# Mutating a minibinder against a phage head-tail connector protein

A phenylalanine juts from a helix of the target, a phage gp6-like head-tail connector protein from Xanthomonadaceae, marking a site where hydrophobic and charged side chains lie close together.

Target sequence: MIIELADAKQSLPVIHDADDELISSQIAAAQDFIEEYIGRSVPWTDGADPPSAVPVPFLIQQAARLLVDDYYFKKSDNTEAVRRMLNPYRINWGV

Starting minibinder, 82 residues: SDQEMMNKIVKLLVIAKRTGDVSKLEQVRDIVKSKYFKALSLENLKDVHVILDVYRDLIKGNPELLKVLEEIIKIVEDLIRQ

The two are predicted to dock like this:
Amino acid sequence: MIIELADAKQSLPVIHDADDELISSQIAAAQDFIEEYIGRSVPWTDGADPPSAVPVPFLIQQAARLLVDDYYFKKSDNTEAVRRMLNPYRINWGV
Amino acid sequence: SDQEMMNKIVKLLVIAKRTGDVSKLEQVRDIVKSKYFKALSLENLKDVHVILDVYRDLIKGNPELLKVLEEIIKIVEDLIRQ
């Protein structure tokens, strides 16, 4: 999971549990956007079994938090900033 | 820890943007002036700098927030140049 539910809830913030299923689906949507944009799964793994997560970079974690913030508050203000944070991690950058 | 401090900075930025509360950015300013922040690795300082630039774009319609955030960015840029 790209960020934990508890981390997303603290970032919003949300202190109740009523929106947990909604926020979890928004984390999944953020992960899908990020993985599509950078061209690889997040976290990516080192090939171990079970995979030992290569730590998700700080910028990717914050990009996910920003996307969840947009989704939860029904805004799209963070998309350009998210791309700027993700660009260093794109596999096919400039192709 | 370094990661906890960096996460706190981002949480304060989120709150400041959402609420317009400049005191949250004043807390960020205190953090980036601290000896603990100055001890961050160059990599961590650059990550914070990117995040600060992101939030500068998000709040640039709010002059009170922008003024304090630009002070914070200059402090971090000076640390990176050292």

Every structure and binding outcome here came from computation, not experiment.

The binder met the target with helices 1 and 4. Helix 1 ran from target F58 and Q62 toward D69 and F73, while helix 4 covered target L59, A81 and M85 and formed a salt bridge with R84. Each variant was built on the running best, initially the starting design, and its mutations were carried forward only where stated.

## 1. R18H

Binder R18, on helix 1, formed a salt bridge with target D69, hydrogen-bonded to the L12 backbone and lay against F73. Computed against the running best, R18H was flat for binding. Histidine bonded to the target's S11 backbone instead, perhaps offsetting some of the loss, and binder D57 lost its bridge to target R84.

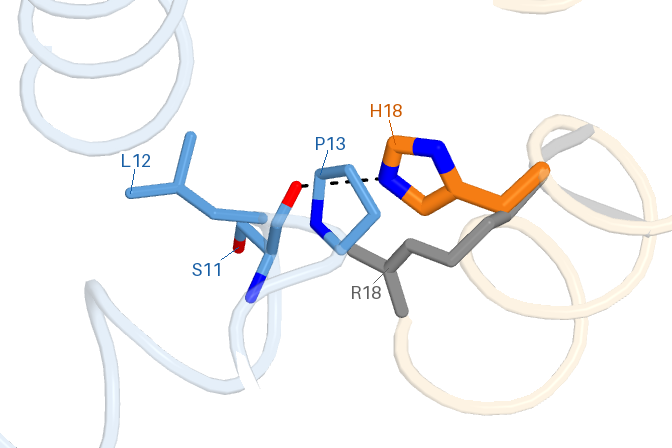
R18H near target S11, L12 and P13, with the old binder laid onto the new pose, the old side chain gray, the new one orange and target residues blue. Only one of the repeated predictions is pictured each time, with dashes for its possible hydrogen bonds; the description keeps to bonds found in a majority of the models.

## 2. R18F

The same arginine, paired with target D69, became phenylalanine. R18F left predicted binding essentially unchanged. The ring settled against target P13, suggesting that nonpolar contact could stand in for the polar bonds in this background.

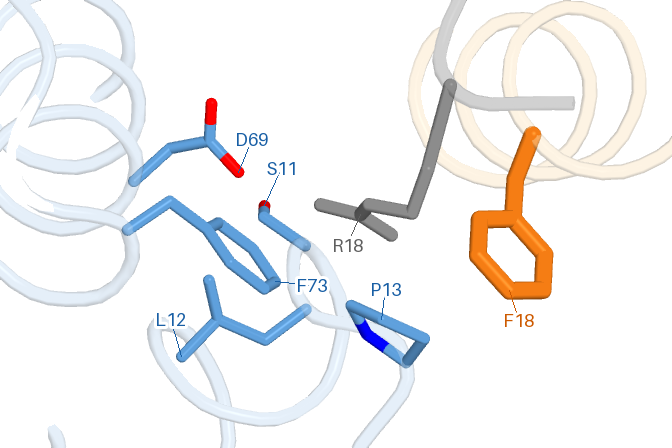
R18F with target S11, L12, P13, D69 and F73.

## 3. K11H+D47W

Binder K11, on helix 1, grazed target Q10, and binder D47, on helix 4, rested against target L59. The K11H+D47W change hurt predicted binding. Histidine hydrogen-bonded to target D7 and touched Q10 and S11, while tryptophan stayed on L59. Helix 1 gained further contacts, but binder I51 left target M85. The bulky indole may have shifted helix 4, though neither mutation was tested alone.

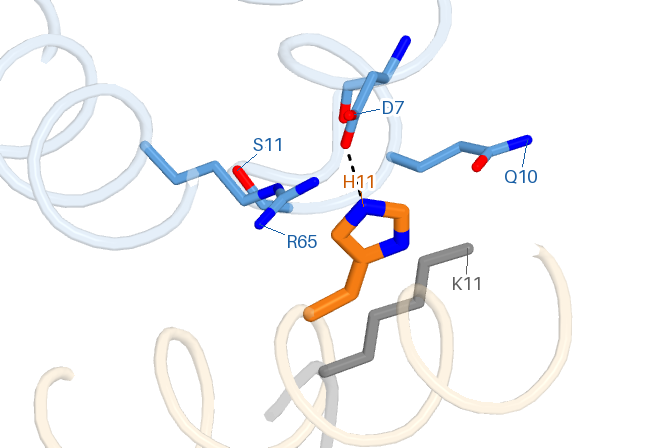
K11H with target D7, Q10, S11 and R65.

## 4. L58Q

Binder L58, on helix 4, only brushed target D77 and N78. L58Q seemed to leave predicted affinity intact. The amide hydrogen-bonded to target N78, a bond that may have been worth little more than those it could make with water.

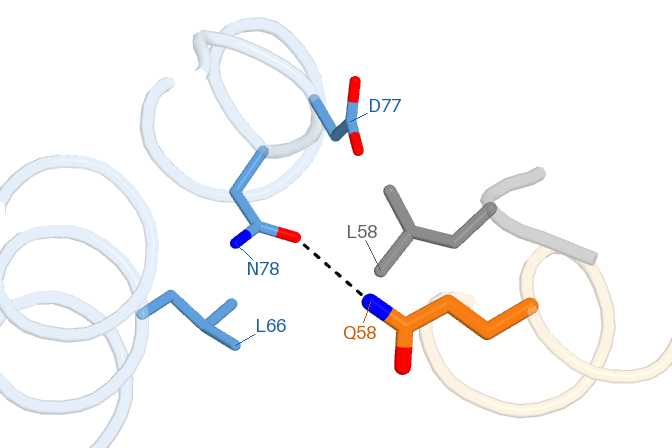
L58Q with target L66, D77 and N78.

## 5. K11T

Threonine replaced binder K11, which scarcely reached target Q10. Carrying K11T, the binder formed a modelled interaction that roughly matched that of the running best. Threonine made only glancing contact with target Q10 and R65, apparently exchanging one marginal contributor for another. Binder R18 added a bond to the target's S11 backbone, to no evident benefit.

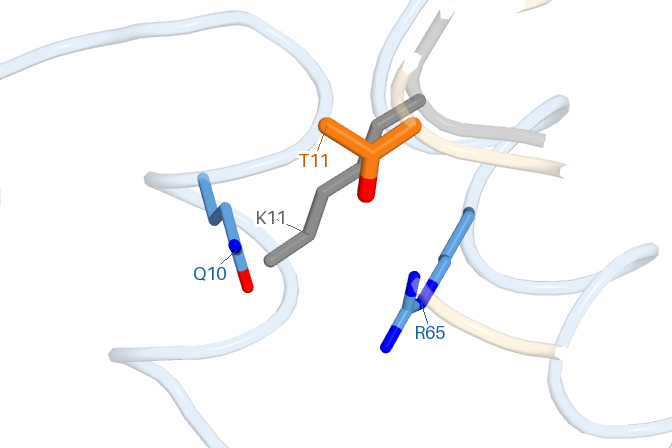
K11T with target Q10 and R65.

## 6. V14I+I51V

Binder V14, on helix 1, skimmed target S11, while binder I51, on helix 4, sat against target L59, Q62 and M85. Computed against the running best, V14I+I51V was positive for binding, and both mutations were carried forward.

I14 reached target S11, R65, L66 and D69, and the smaller V51 touched target F58 and M85. Binder K11 gained a salt bridge with target D7 and contact with Q10 and R65. Adding a carbon on one helix and removing one from the other may have seated helix 1 more closely, but the credit could not be divided.

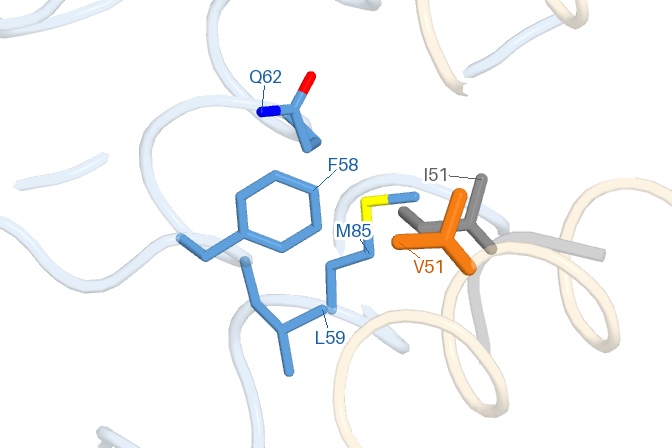
I51V with target F58, L59, Q62 and M85.

## 7. K11I+G61D

Binder K11 now bridged to target D7, hydrogen-bonded to Q10 and lay along R65. Binder G61, in a loop, had no lasting target contact. K11I+G61D weakened predicted binding. Isoleucine kept only nonpolar contact with target Q10, the new aspartate found no steady partner, and binder I14 left target L66 and D69. Lost polar bonding at position 11 was a plausible cause, although replacing a flexible glycine could also have strained the loop.

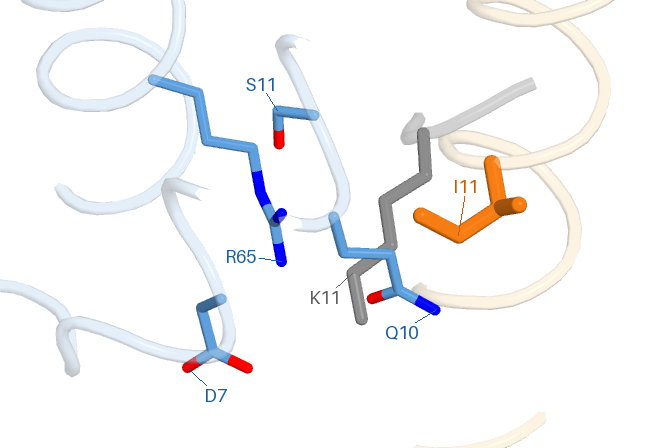
K11I with target D7, Q10, S11 and R65.

## 8. R18H

In this running best, binder R18 bonded to the backbone of target S11 and L12, leaned on L12 and F73, and paired with D69. The R18H change hurt computed binding. Histidine touched target P13 and hydrogen-bonded to D69, but the backbone bonds disappeared, as did polar links from binder N7 and K11. A mutation tolerated in the starting design was now costly, possibly because the reseated helix depended more on arginine's reach.

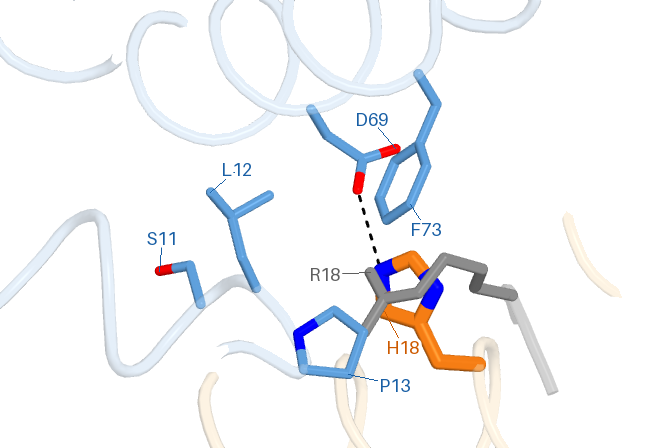
R18H with target S11, L12, P13, D69 and F73.

## 9. R18E

This variant reversed the charge of binder R18, the salt-bridge partner of target D69. R18E seemed to diminish predicted affinity sharply. Glutamate kept none of arginine's contacts and placed a negative charge near D69. Binder N7 lost its bond to target Q62, and binder K11 lost target D7 and R65. Repulsion probably explained why this cost more than histidine did.

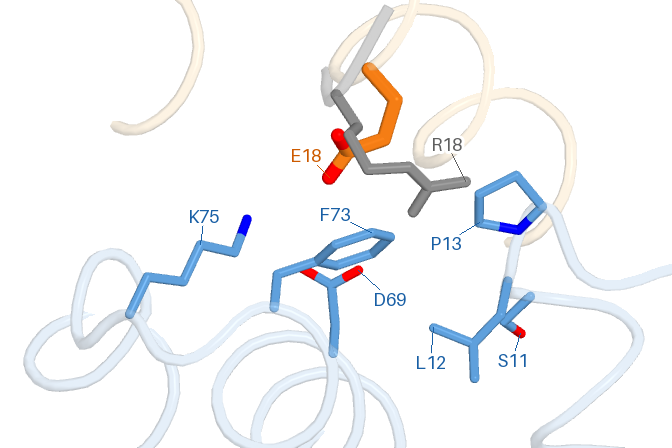
R18E with target S11, L12, P13, D69, F73 and K75.

## 10. K11E+V54D

Binder K11 engaged target D7, Q10 and R65, while binder V54, on helix 4, nestled among target A81, R84 and M85. With K11E+V54D, the modelled interaction was far weaker than that of the running best.

Glutamate kept a bond to target Q10 but lost D7, and aspartate stayed in place and bridged to target R84. Binder I14 lost target L66 and D69, and binder K17 its bond to target N78. Burying a carboxylate beside alanine and methionine was probably expensive, though the charge reversal at position 11 may have shared the blame.

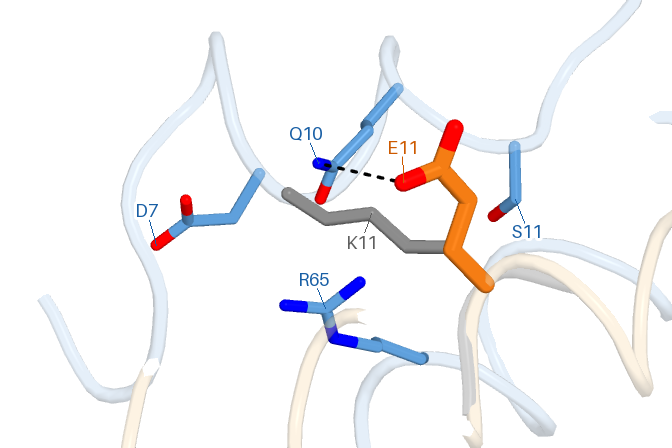
K11E with target D7, Q10, S11 and R65.

## 11. D47S

Binder D47 lay against target F58 and L59. Computed against the running best, D47S was negative for binding. Serine touched the same residues, yet on helix 1, K11 lost target R65 and I14 lost target L66 and D69. These distant losses hinted that position 47 influenced how the whole binder sat.

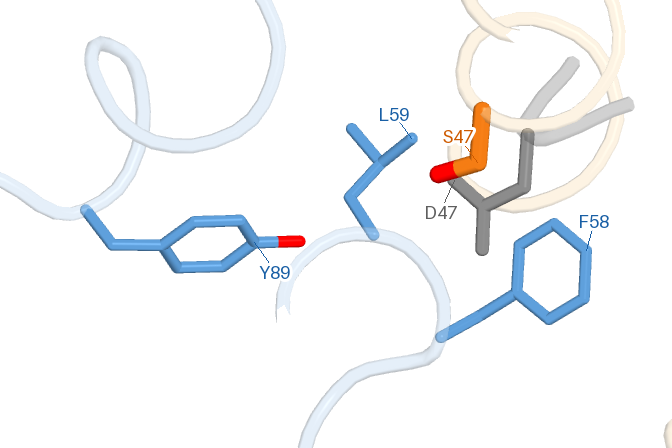
D47S with target F58, L59 and Y89.

## 12. L58Y

Binder L58, which now touched target A81, became tyrosine. L58Y left predicted binding about where it was. Tyrosine hydrogen-bonded to target N78, and binder V50 and D53 met target R84, while helix 1 gave up contacts with target Q62, R65 and S11. The gains and losses may have cancelled.

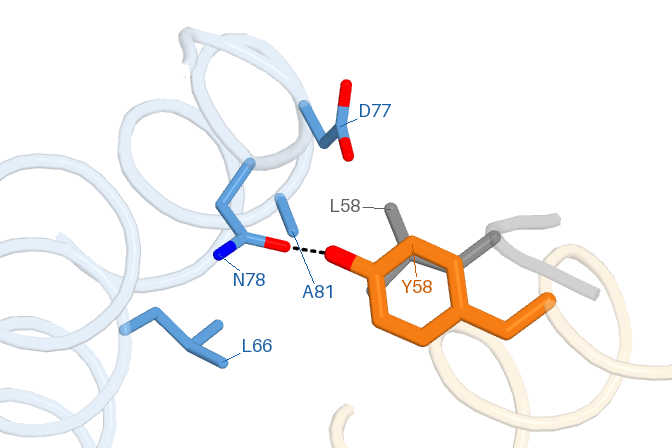
L58Y with target L66, D77, N78 and A81.

## 13. N7E+D47Y

Binder N7, on helix 1, hydrogen-bonded to target Q62, and binder D47 bordered target F58 and L59. The N7E+D47Y change hurt predicted binding badly. Glutamate traded Q62 for a salt bridge with target R65, while tyrosine kept aspartate's neighbours. Binder I14 slipped off target L66 and D69, and binder R18 lost the target's S11 backbone. Either mutation could have displaced helix 1, and the new bridge evidently did not compensate.

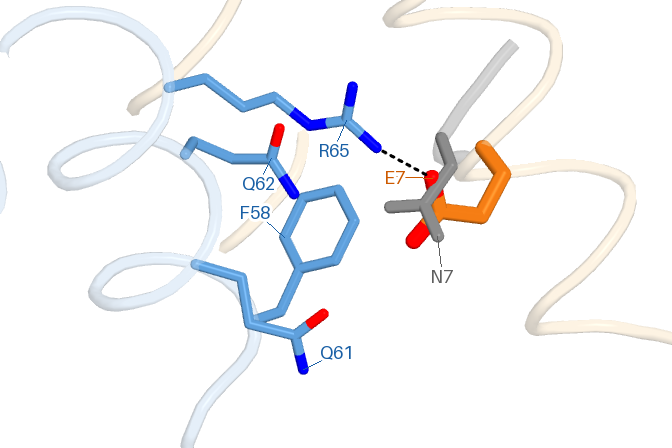
N7E with target F58, Q61, Q62 and R65.

## 14. Q3K+N7V

Early in helix 1, binder Q3 grazed target F58, a turn away from the bond between binder N7 and target Q62. Q3K+N7V seemed to diminish modelled affinity. Lysine remained peripheral, valine rested on target R65, and binder I14 again lost target L66 and D69. Valine's inability to keep the Q62 bond was the likelier cause, though it was not isolated.

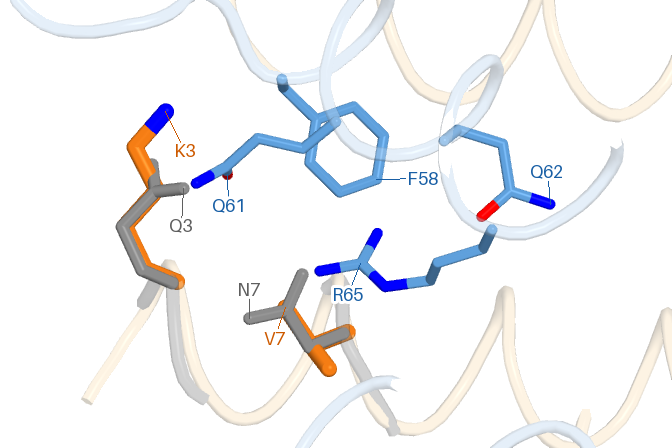
N7V and Q3K with target F58, Q61, Q62 and R65.

## 15. Y55I

Binder Y55, on helix 4, pressed against target L66. Carrying Y55I, the binder formed a stronger predicted interaction than the running best did, and the mutation was kept. Isoleucine hardly reached L66, binder I14 lost target S11, and binder V51 lost target F58, so packing did not explain the gain. Binder K17 no longer sat close to target K75, which may have relieved some repulsion.

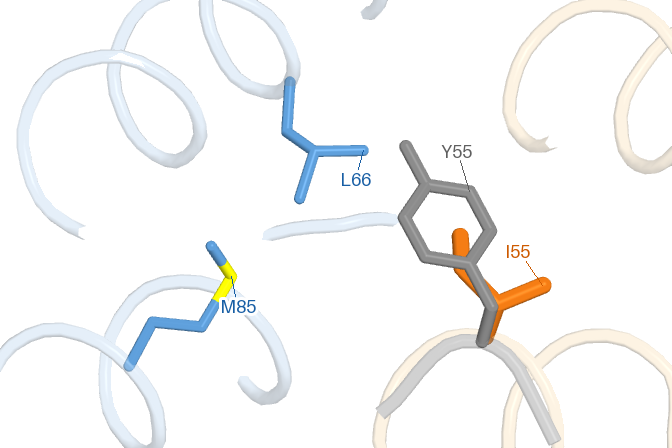
Y55I with target L66 and M85.

## 16. D47V

Binder D47 still sat beside target F58 and L59. Computed against the new running best, D47V was negative for binding. Valine kept those neighbours, binder V54 lost target R84, and binder R18 added contact with target D69. Hydrophobic surroundings did not make a hydrophobic residue preferable, and the contacts left aspartate's advantage unexplained.

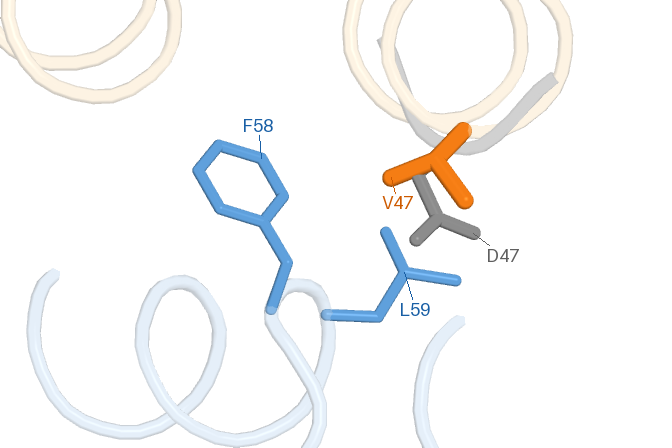
D47V with target F58 and L59.

## 17. I14M+R18M

Binder I14 fitted against target R65, L66 and D69, while binder R18 held target D69, F73 and the backbone of S11 and L12. I14M+R18M greatly weakened predicted binding. M14 touched target S11, L66 and D69, and M18 touched target L12 and P13. Binder K17 abandoned target N78 to pair with D69. Losing arginine's charge and hydrogen bonds probably mattered, but the more flexible residue at position 14 may also have contributed.

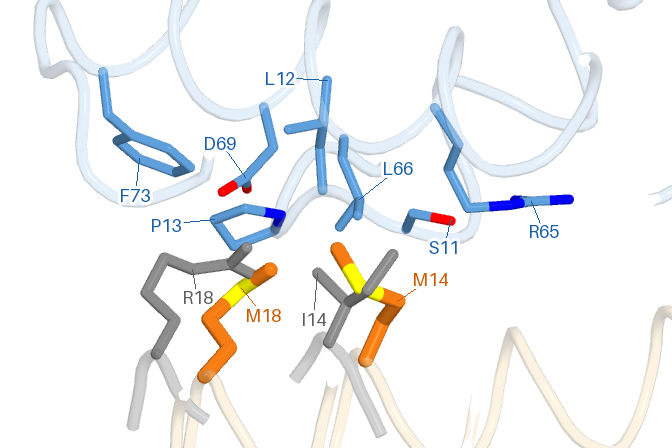
R18M and I14M with target S11, L12, P13, R65, L66, D69 and F73.

## 18. I15A

Binder I15, on helix 1, made faint contact with target Q10 and S11. The I15A change was neutral for predicted binding. Alanine had no persistent target contact and no other contacts changed, suggesting that isoleucine had contributed little here.

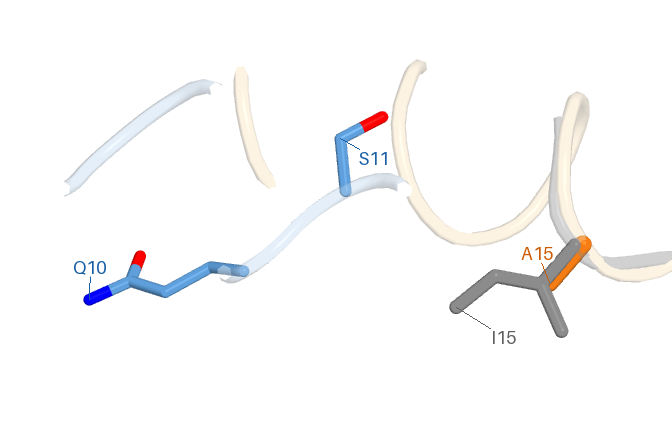
I15A with target Q10 and S11.

## 19. K11S

Binder K11 bridged to target D7, bonded to Q10 and touched S11 and R65, which put its positive charge near that arginine. K11S seemed to enhance predicted affinity and was kept.

The new serine hydrogen-bonded to target Q10 and R65. Binder N7 gained a backbone hydrogen bond with target R65, and binder I14 and I15 closed onto target S11. A small, neutral side chain probably turned R65 from a repelling neighbour into a partner, outweighing the lost salt bridge.

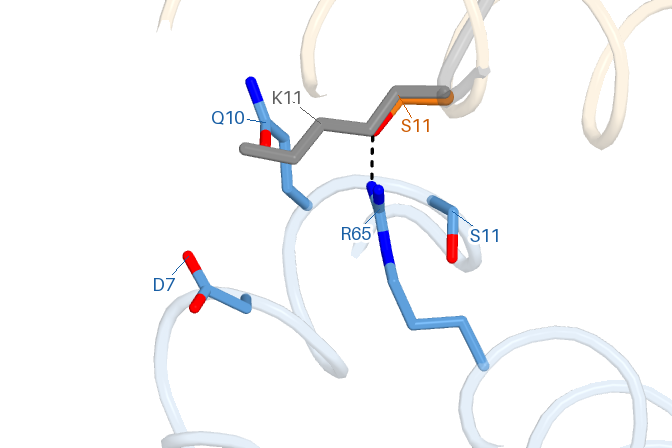
K11S with target D7, Q10, S11 and R65.

## The final design and what the target favored

The best design overall carried K11S+V14I+I51V+Y55I. Its interface was confidently modelled, and its predicted binding was far better than that of the start.

Final sequence: SDQEMMNKIVSLLIIAKRTGDVSKLEQVRDIVKSKYFKALSLENLKDVHVVLDVIRDLIKGNPELLKVLEEIIKIVEDLIRQ

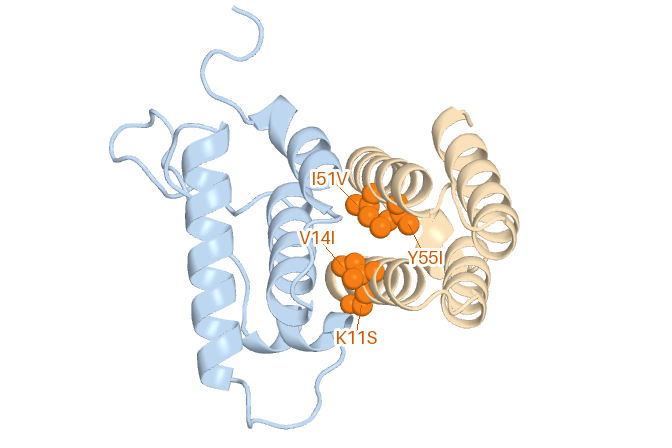
The final complex, with the target pale blue, the binder pale orange and the side chains that differ from the start as orange spheres.

On binder helix 1, the predictions favored arginine at position 18, long enough to pair with target D69 while bonding to the backbone of S11 and L12. Histidine and phenylalanine were tolerated there in the starting design, but every replacement tried after V14I+I51V fared worse. Isoleucine at 14, introduced together with valine at 51, fitted beside target R65, L66 and D69, and many weaker variants lost part of that fit. Position 11 did best with a small serine bonding to target Q10 and R65, although threonine had brought no gain in the starting background. Asparagine at 7 supplied a bond to target Q62, while binder M6 and V10 covered target F58.

On helix 4, the favored design placed compact hydrophobic residues, V50 and V54, against target L59, A81 and M85, with binder D57 paired to target R84. The predictions preferred isoleucine to tyrosine at 55, and aspartate to serine or valine at 47, without a clear explanation from direct contacts. Binder positions 15 and 58 tolerated the substitutions tried.

Above all, the predictions argued against a negative charge facing target D69. Paired mutations also cautioned, less directly, against an acid at 54, large aromatics at 47 and replacing N7. A new hydrogen bond or salt bridge was not enough by itself: the predictions favored keeping helix 1 well seated, with like charges held away from target R65 and K75.